# Antibody Fv mutations against E2 family protein E

The binder covered a surface made largely of loops, flanked by a few strand residues, on E2 family protein E from Bacillota. Exposed hydrophobic side chains lay there among arginines and open backbone groups. All structures were computed, and every effect on binding was a computational judgement of a predicted interface, with nothing measured.

Target sequence, possibly a single domain of the protein: MPLLEDDEQYLTEKGWRFEIHEEPERTLLVIKDYQLPSKFTLDMTDVLIIIPRLYPMNPLDMFWVRPEIRLKASGAYPQAADYFENYLGDRWQRFSRHYQWRPNIDSLESHLRVIQNSLERA

Starting Fv: VH: EVQLVESGPALVKPTQTLTLTCSFSGFSLDTDGMMVSWIRQPPGKALEWLALIAVILGKDYITYSSSLKTRLTISKDTSKSQVVLTMTNMDPVDTATYYCARRVFLQDTNAFVFDLWGRGTLVTVSS VL: QPVLTQPPSASGTPGQRVTISCSGSSSLIDVNKISWYQQVPGTAPKLLIYGDDKRASGVPDRFSGSKSATSASLAISGLQSEDEADYYCAAFDSIGSDTTVFGGGTKLTVL

In silico complex, binder last:
Amino acid sequence: MPLLEDDEQYLTEKGWRFEIHEEPERTLLVIKDYQLPSKFTLDMTDVLIIIPRLYPMNPLDMFWVRPEIRLKASGAYPQAADYFENYLGDRWQRFSRHYQWRPNIDSLESHLRVIQNSLERA
Amino acid sequence: EVQLVESGPALVKPTQTLTLTCSFSGFSLDTDGMMVSWIRQPPGKALEWLALIAVILGKDYITYSSSLKTRLTISKDTSKSQVVLTMTNMDPVDTATYYCARRVFLQDTNAFVFDLWGRGTLVTVSS
Amino acid sequence: QPVLTQPPSASGTPGQRVTISCSGSSSLIDVNKISWYQQVPGTAPKLLIYGDDKRASGVPDRFSGSKSATSASLAISGLQSEDEADYYCAAFDSIGSDTTVFGGGTKLTVL
């Protein structure tokens, strides 16, 4: 299932390198080489966003990264980021981040802003 | 008043196709966030979800139970405020009360629920 | 195929507290919001609890919900004879197929 036109336009205008992996019931969007704040053990990672069929009525929720990241200073996983799940034949680190979803307002753009803020505040 | 009412045959013979109609009032499927499902319950047994139909950004979305999807078709008639379920090749094990229910998204919790159910209609499959 | 497992029965006497469990994988229970439905025999199910722990409109405060990573629980305090019903937990698979999974149901008997 293709991205919504506005979402694809947003990714393209921002210069995101991304992959779209379609499944019968959902779309797996991978943002490639996502730049990380310097506090993490890697400079970049891939970010997975799961887009359900009923999006934007169904929320975008959480995000996943591969390779896994830790905080440099402690060596620990970030808060609520120590769970792993398998997608696309690989093991992805889950970041359990939740916010109130507004189906007529929120989008991939707002979700990516939540992701960036979450990583900055980790 | 917001309600849903199921209608259809009370008795169906094995191998026949069942057609059930959900007539609803007080809401429209053309309104984002309003969805309708079919759910069945064999006598004395658990609820089993069958299908969903929704309209999102002017486009129809349909999902079926994976175990029954080859036998099910769900459709809508917005001019009549109806949703129709067909189920092919009926068998006595399909004897059940069939419910239609409204699914809504509740923003305070990001939860989907079935907030409104029809009374159900008993369909007996017997020769 | 995701599954929610409930005990088939539970019982209590008036005034007691009863809990009904609903267990499943963390990808089903932790990730999704759990709802609970009450079904009095001969009637359609009725929404009781949503969003893991919120009561639906008109539901008495003696009903409460809670959740952990692999289990959800419905608690009924101050049990009354009208609470005799079947209780179902449900989850909507929000990051999967967008299907609904119901638990097997628990028949509550008030002795």

Numbering ran sequentially along each chain, without an antibody scheme. At the start, CDR-H1 and CDR-H2 met the target loop from R53 to M57, while CDR-H3 reached across to target Y99 through P103. VL covered target strand residues including R26, I50, Y83 and R94. Each mutant was built on, and compared with, the working design, meaning the best one so far.

## VH I to Y at position 56, L to Y at 57 and Y to D at 61

These mutations all fell in CDR-H2. VH I56 had rested on target M57, VH L57 on target L4 and P56, and VH Y61 on target R53 and L54.

The mutant was predicted to bind far less avidly than the working design and was dropped. No reliable pose emerged. Added aromatic bulk may have crowded the loop, or the aspartate may have been a poor cover for target L54, but the effects could not be separated.

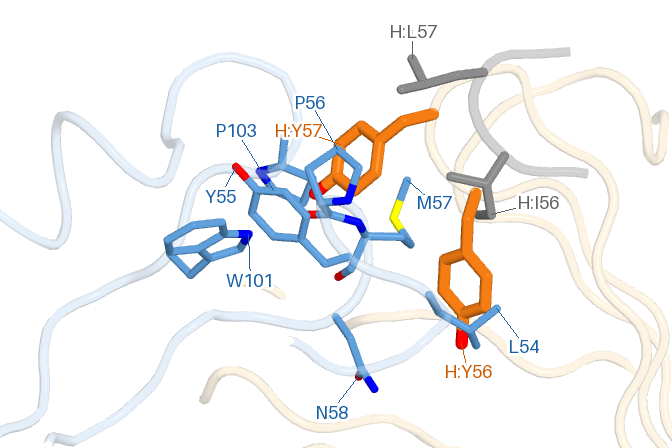
VH I to Y at 56 and L to Y at 57, overlaid on the earlier pose near target L54, P56 and M57, with old side chains gray, new ones orange and target residues blue. These views use one predicted model apiece and draw its polar contacts as dashes; the text counts only contacts that most of the models share.

## VH L to N at position 52 and F to Q at 112, VL S to T at 97

VH L52 had only grazed target L54. VH F112 had lain against target M57 and N58, and VL S97 against target E25.

Together, the mutations made the predicted interaction much weaker, and they were discarded. The complex could not be modelled with confidence. Swapping hydrophobic side chains for amides beside a largely nonpolar loop was a plausible cause, though no single mutation could be blamed.

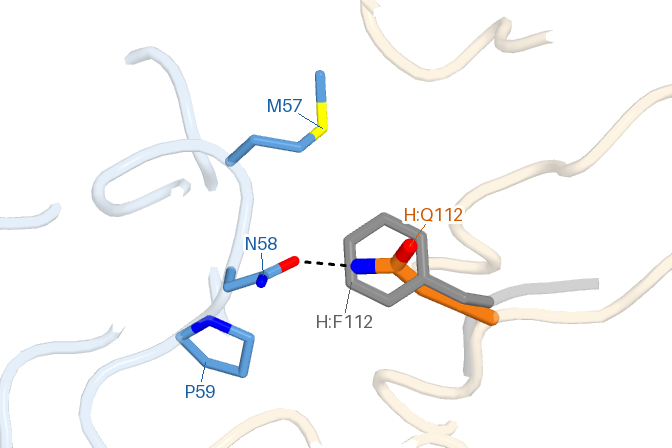
VH F to Q at 112, with target M57, N58 and P59.

## VH I to V at position 56

This mutation removed one methylene from VH I56, which had contacted target M57.

Computationally, the mutant bound more favorably and became the working design. VH V56 touched target L54 as well as M57, suggesting that the shorter branched side chain let CDR-H2 seat better. The gain came even though VH N110 left target P59 and VL I95 lost its backbone hydrogen bond to target R26.

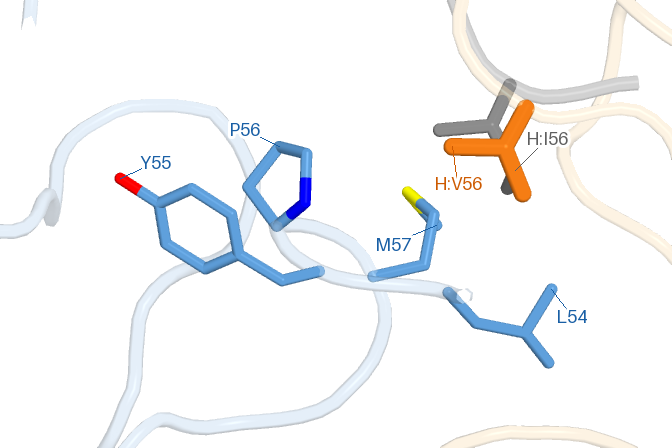
VH I to V at 56, with target L54, Y55, P56 and M57.

## VH N to S at position 110 and F to I at 112, VL I to R at 95

VH N110 had hydrogen-bonded to the backbone of target Y99 and W101 and leaned on Q100 and W101. VH F112 had touched target N58, and VL I95 had sat on target I50 and W64.

This mutant was expected to bind much less avidly, so the working design stood. It had no dependable pose. Serine may have been too short for asparagine's backbone bonds, and arginine put a charge on a hydrophobic patch, but neither explanation was tested alone.

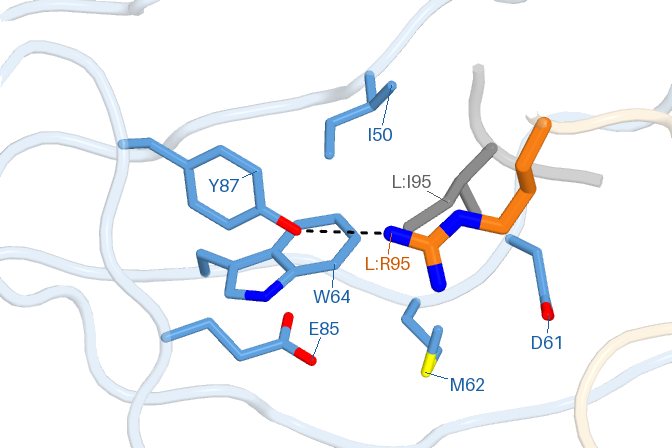
VL I to R at 95, with target I50, D61, M62 and W64.

## VH F to Q at position 112

This time the glutamine came alone, replacing the CDR-H3 ring that had rested against target N58.

Relative to the working design, it weakened the predicted interaction and was not kept. VH Q112 formed a hydrogen bond to target N58, and VL I95 regained its bond to target R26. However, VH T63 lost a hydrogen bond to target R53, and VL D98 came away from target L54. The new polar contact apparently did not repay the loss of the ring's broad packing surface.

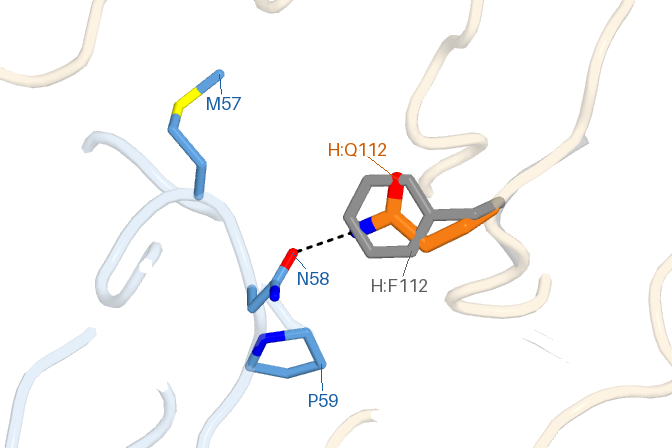
VH F to Q at 112, beside target M57, N58 and P59.

## VH Q to D at position 107

VH Q107 had made a backbone hydrogen bond to target Q100 and packed against Q100 and R102.

In the calculations, the mutant bound less favorably and was set aside. VH D107 kept the backbone bond but lost the packing, and it formed no salt bridge with target R102. Glutamine's reach therefore seemed more useful here than a complementary charge on a short side chain.

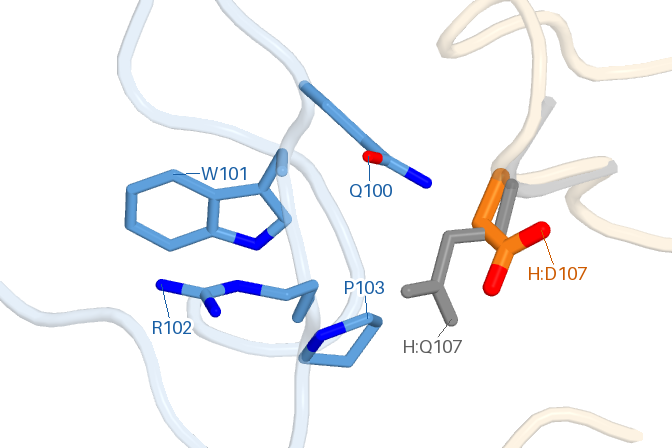
VH Q to D at 107, with target Q100, W101, R102 and P103.

## VH F to W at position 105 and Q to R at 107, VL S to N at 27

VH F105 had nestled against target P59, W101 and P103, with VH Q107 nearby on target Q100 and R102. VL S27 had just brushed target E85.

Predicted binding was far less avid, and the mutations were dropped. No trustworthy pose was found. Tryptophan may have overfilled the space between the prolines, or the new arginine may have repelled target R102, although the combination left the cause open.

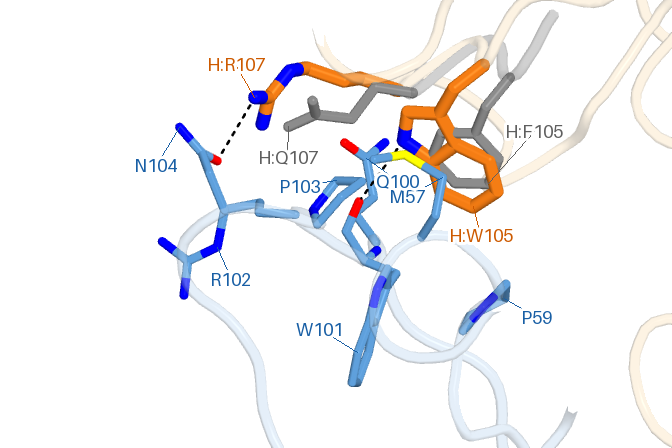
VH F to W at 105 and Q to R at 107, with target P59, Q100, W101, R102 and P103.

## VH R to S at position 103

VH R103, in CDR-H3, had made only marginal contact with target N58.

The mutation made the modelled interaction weaker and was not carried forward. VH S103 had no persistent target contact, and its neighbors shifted. VH F105 moved off target W101 and P103 onto M57 and N58, VH N110 picked up target P59, and VH T63 lost its bond to target R53. The arginine probably mattered by holding CDR-H3 in shape.

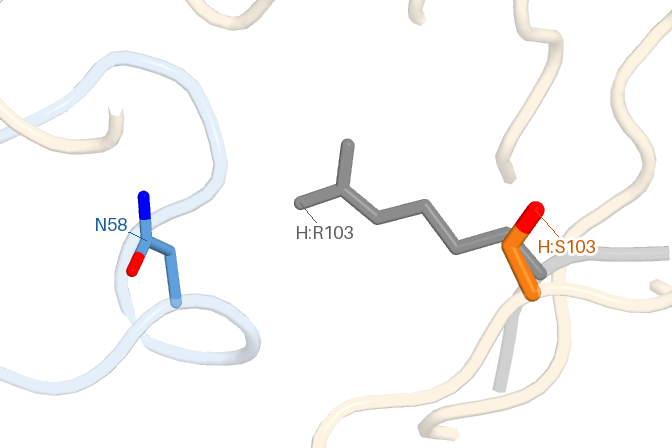
VH R to S at 103, with target N58.

## VL D to Y at position 98

VL D98, in CDR-L3, had lain against target L54 and hydrogen-bonded to target N58.

Computationally, the mutant bound far less favorably, leaving the working design unchanged. No credible pose remained to inspect. The large, rigid ring may not have fitted the space beside the target loop.

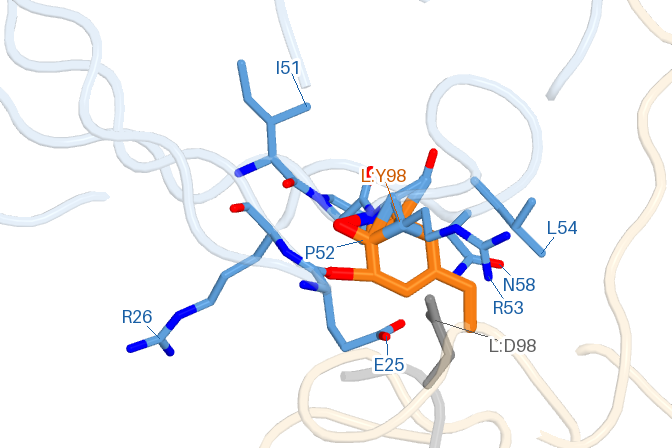
VL D to Y at 98, with target E25, P52, R53, L54 and N58.

## VH M to A at position 35

VH M35, in CDR-H1, had packed against target L54.

The alanine mutant was predicted to bind much less avidly and was discarded. Its placement on the target was uncertain. Trimming methionine to a methyl group probably left a cavity beside target L54, and may also have removed support for the neighboring antibody loops.

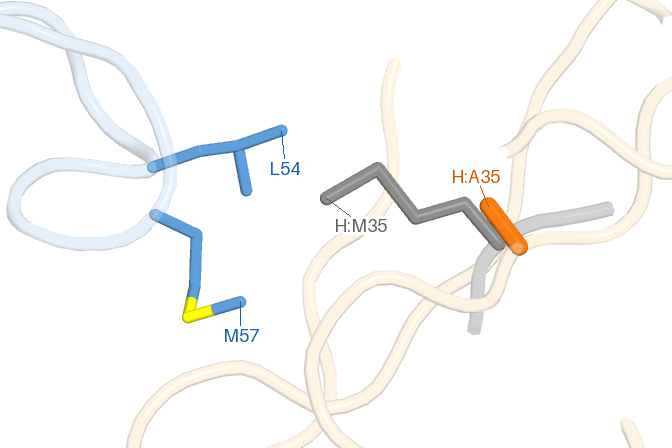
VH M to A at 35, overlaid on the earlier pose near target L54 and M57.

## VL D to I at position 98

Isoleucine replaced the VL aspartate that had touched target L54 and hydrogen-bonded to target N58.

The predicted interaction became stronger, and this mutant became the working design. VL I98 kept the L54 contact and gave up the hydrogen bond. It probably offered the leucine more nonpolar surface than the short aspartate had, without the bulk of tyrosine.

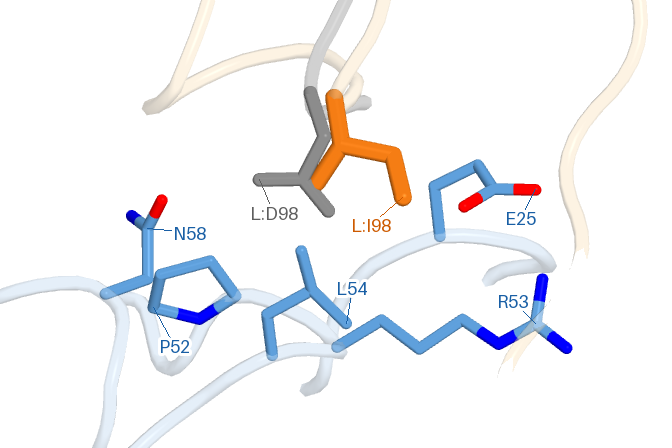
VL D to I at 98, with target P52, R53, L54 and N58.

## VH V to I at position 56

This mutation restored the starting residue in place of VH V56, which had contacted target L54 and M57.

In the model, the mutant bound less favorably, so valine stayed. VH I56 again reached only target M57. Elsewhere, VL F92 gained contact with target N58 and VL V31 left target M62. Valine had now been preferred in two backgrounds, supporting the inference of a tight fit at this position.

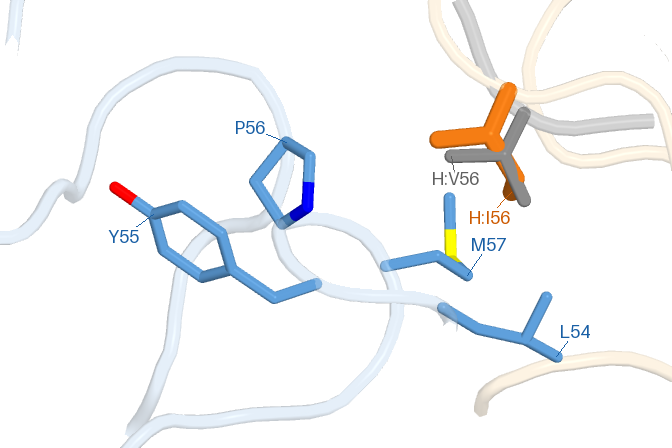
VH V to I at 56, with target L54, Y55, P56 and M57.

## VH Y to V at position 61, VL S to F at 26 and V to A at 31

VH Y61 had covered target R53 and L54. In CDR-L1, VL S26 had skimmed target R94, and VL V31 had rested on target M62.

The mutant was expected to bind more avidly and became the working design. VH V61 kept the tyrosine's partners, VL F26 packed against target Y83 and R94, and VL A31 only lightly touched target D61, M62 and R94. VH L52 also settled onto target L54, and VL I95 onto target M62. The new aromatic packing and a closer approach around the smaller side chains could each have helped, so the credit belonged to the set.

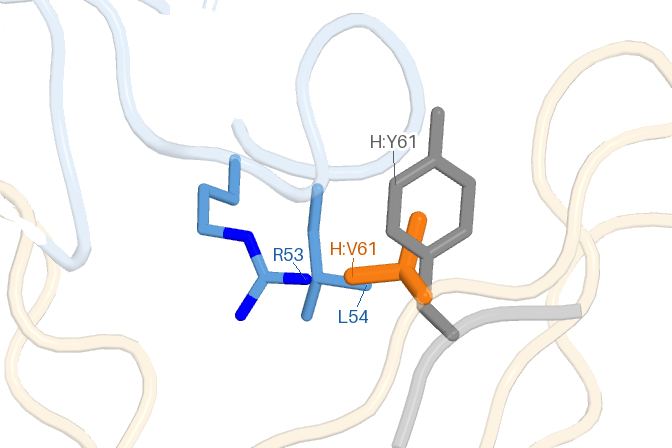
VH Y to V at 61, with target R53 and L54.

## VH D to S at position 108 and F to R at 112, VL G to E at 96

VH D108 had made glancing contact with target Q100, as had VL G96 with target E25 and R26. VH F112 had packed against target N58.

These mutations made the predicted interaction far weaker and were not kept. The mutant had no well-defined pose. Losing the VH F112 ring may have hurt, as it had with glutamine. Replacing glycine with glutamate could also have strained CDR-L3 or repelled target E25.

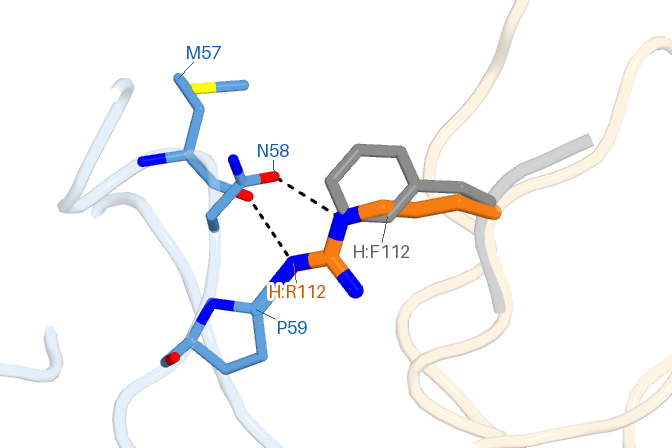
VH F to R at 112, with target M57, N58 and P59.

## VH L to V at position 106, VL L to F at 28 and I to E at 98

Neither VH L106 nor VL L28 had touched the target consistently. VL I98 had rested on target L54.

Computationally, the mutant bound more favorably and became the working design. VH V106 and VL F28 also stayed clear of the target. VL E98 lay along target P52, R53 and L54, and hydrogen-bonded to the backbone of R53 and L54 and to N58. VL S27 gained packing on target Y83 and a backbone bond to R94, while VL D30 gained a backbone bond to target H98. Meanwhile, VH M35 and L52 left target L54, and VH T63 lost a hydrogen bond to target E25.

Glutamate's extra methylene plausibly let it pack while reaching backbone groups that aspartate had missed. It was not tested alone, however, and the other mutations may have helped by reshaping their loops.

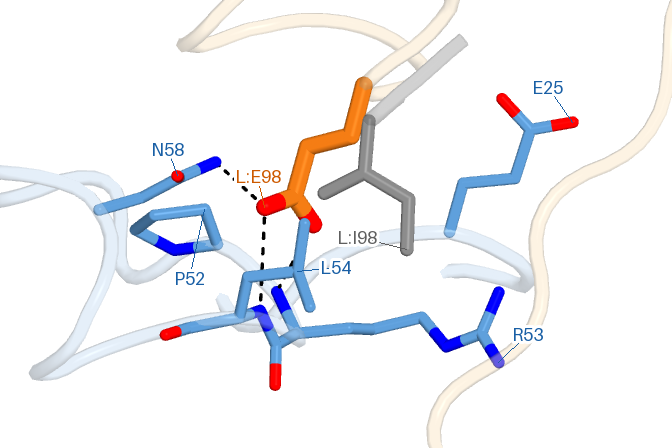
VL I to E at 98, with target P52, R53, L54 and N58.

## The resulting design and what the target favored

The best design overall was this last mutant: VH: EVQLVESGPALVKPTQTLTLTCSFSGFSLDTDGMMVSWIRQPPGKALEWLALIAVVLGKDVITYSSSLKTRLTISKDTSKSQVVLTMTNMDPVDTATYYCARRVFVQDTNAFVFDLWGRGTLVTVSS VL: QPVLTQPPSASGTPGQRVTISCSGSFSFIDANKISWYQQVPGTAPKLLIYGDDKRASGVPDRFSGSKSATSASLAISGLQSEDEADYYCAAFDSIGSETTVFGGGTKLTVL

It differed from the start by carrying VH V56, V61 and V106, and VL F26, F28, A31 and E98. Its interface was modelled with confidence, and it was predicted to bind far better than the starting Fv.

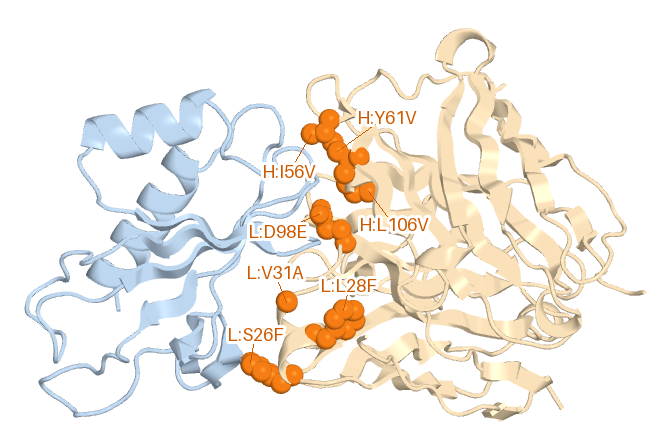
The whole final complex, with the target pale blue, the binder pale orange and side chains that differ from the start as orange spheres.

The predictions favored compact hydrophobic cover for target L54 and M57, with valine over isoleucine at VH 56 and methionine retained at VH 35. Valine also sufficed at VH 61. At VL 98, isoleucine improved on aspartate, and the best combination used glutamate to pair packing with hydrogen bonds to the target loop.

In CDR-H3, the favored designs kept VH F105 against target P59, W101 and P103, and VH F112 against target N58 and P59. The amides of VH Q107 and N110 lay along target Y99 through P103, with VH R103 as a likely support. On the other side, VL I95 covered target I50 and W64, VL F26 met target Y83, and VL D30 formed a salt bridge with target R94.

Single mutations argued against tyrosine at VL 98, glutamine at VH 112, and shortening VH M35, R103 or Q107. Combined mutations cautioned, less certainly, against larger rings at VH 56, 57 and 105 and against charge at VL 95. A new hydrogen bond or a nearby opposite charge did not by itself improve predicted binding when packing was lost.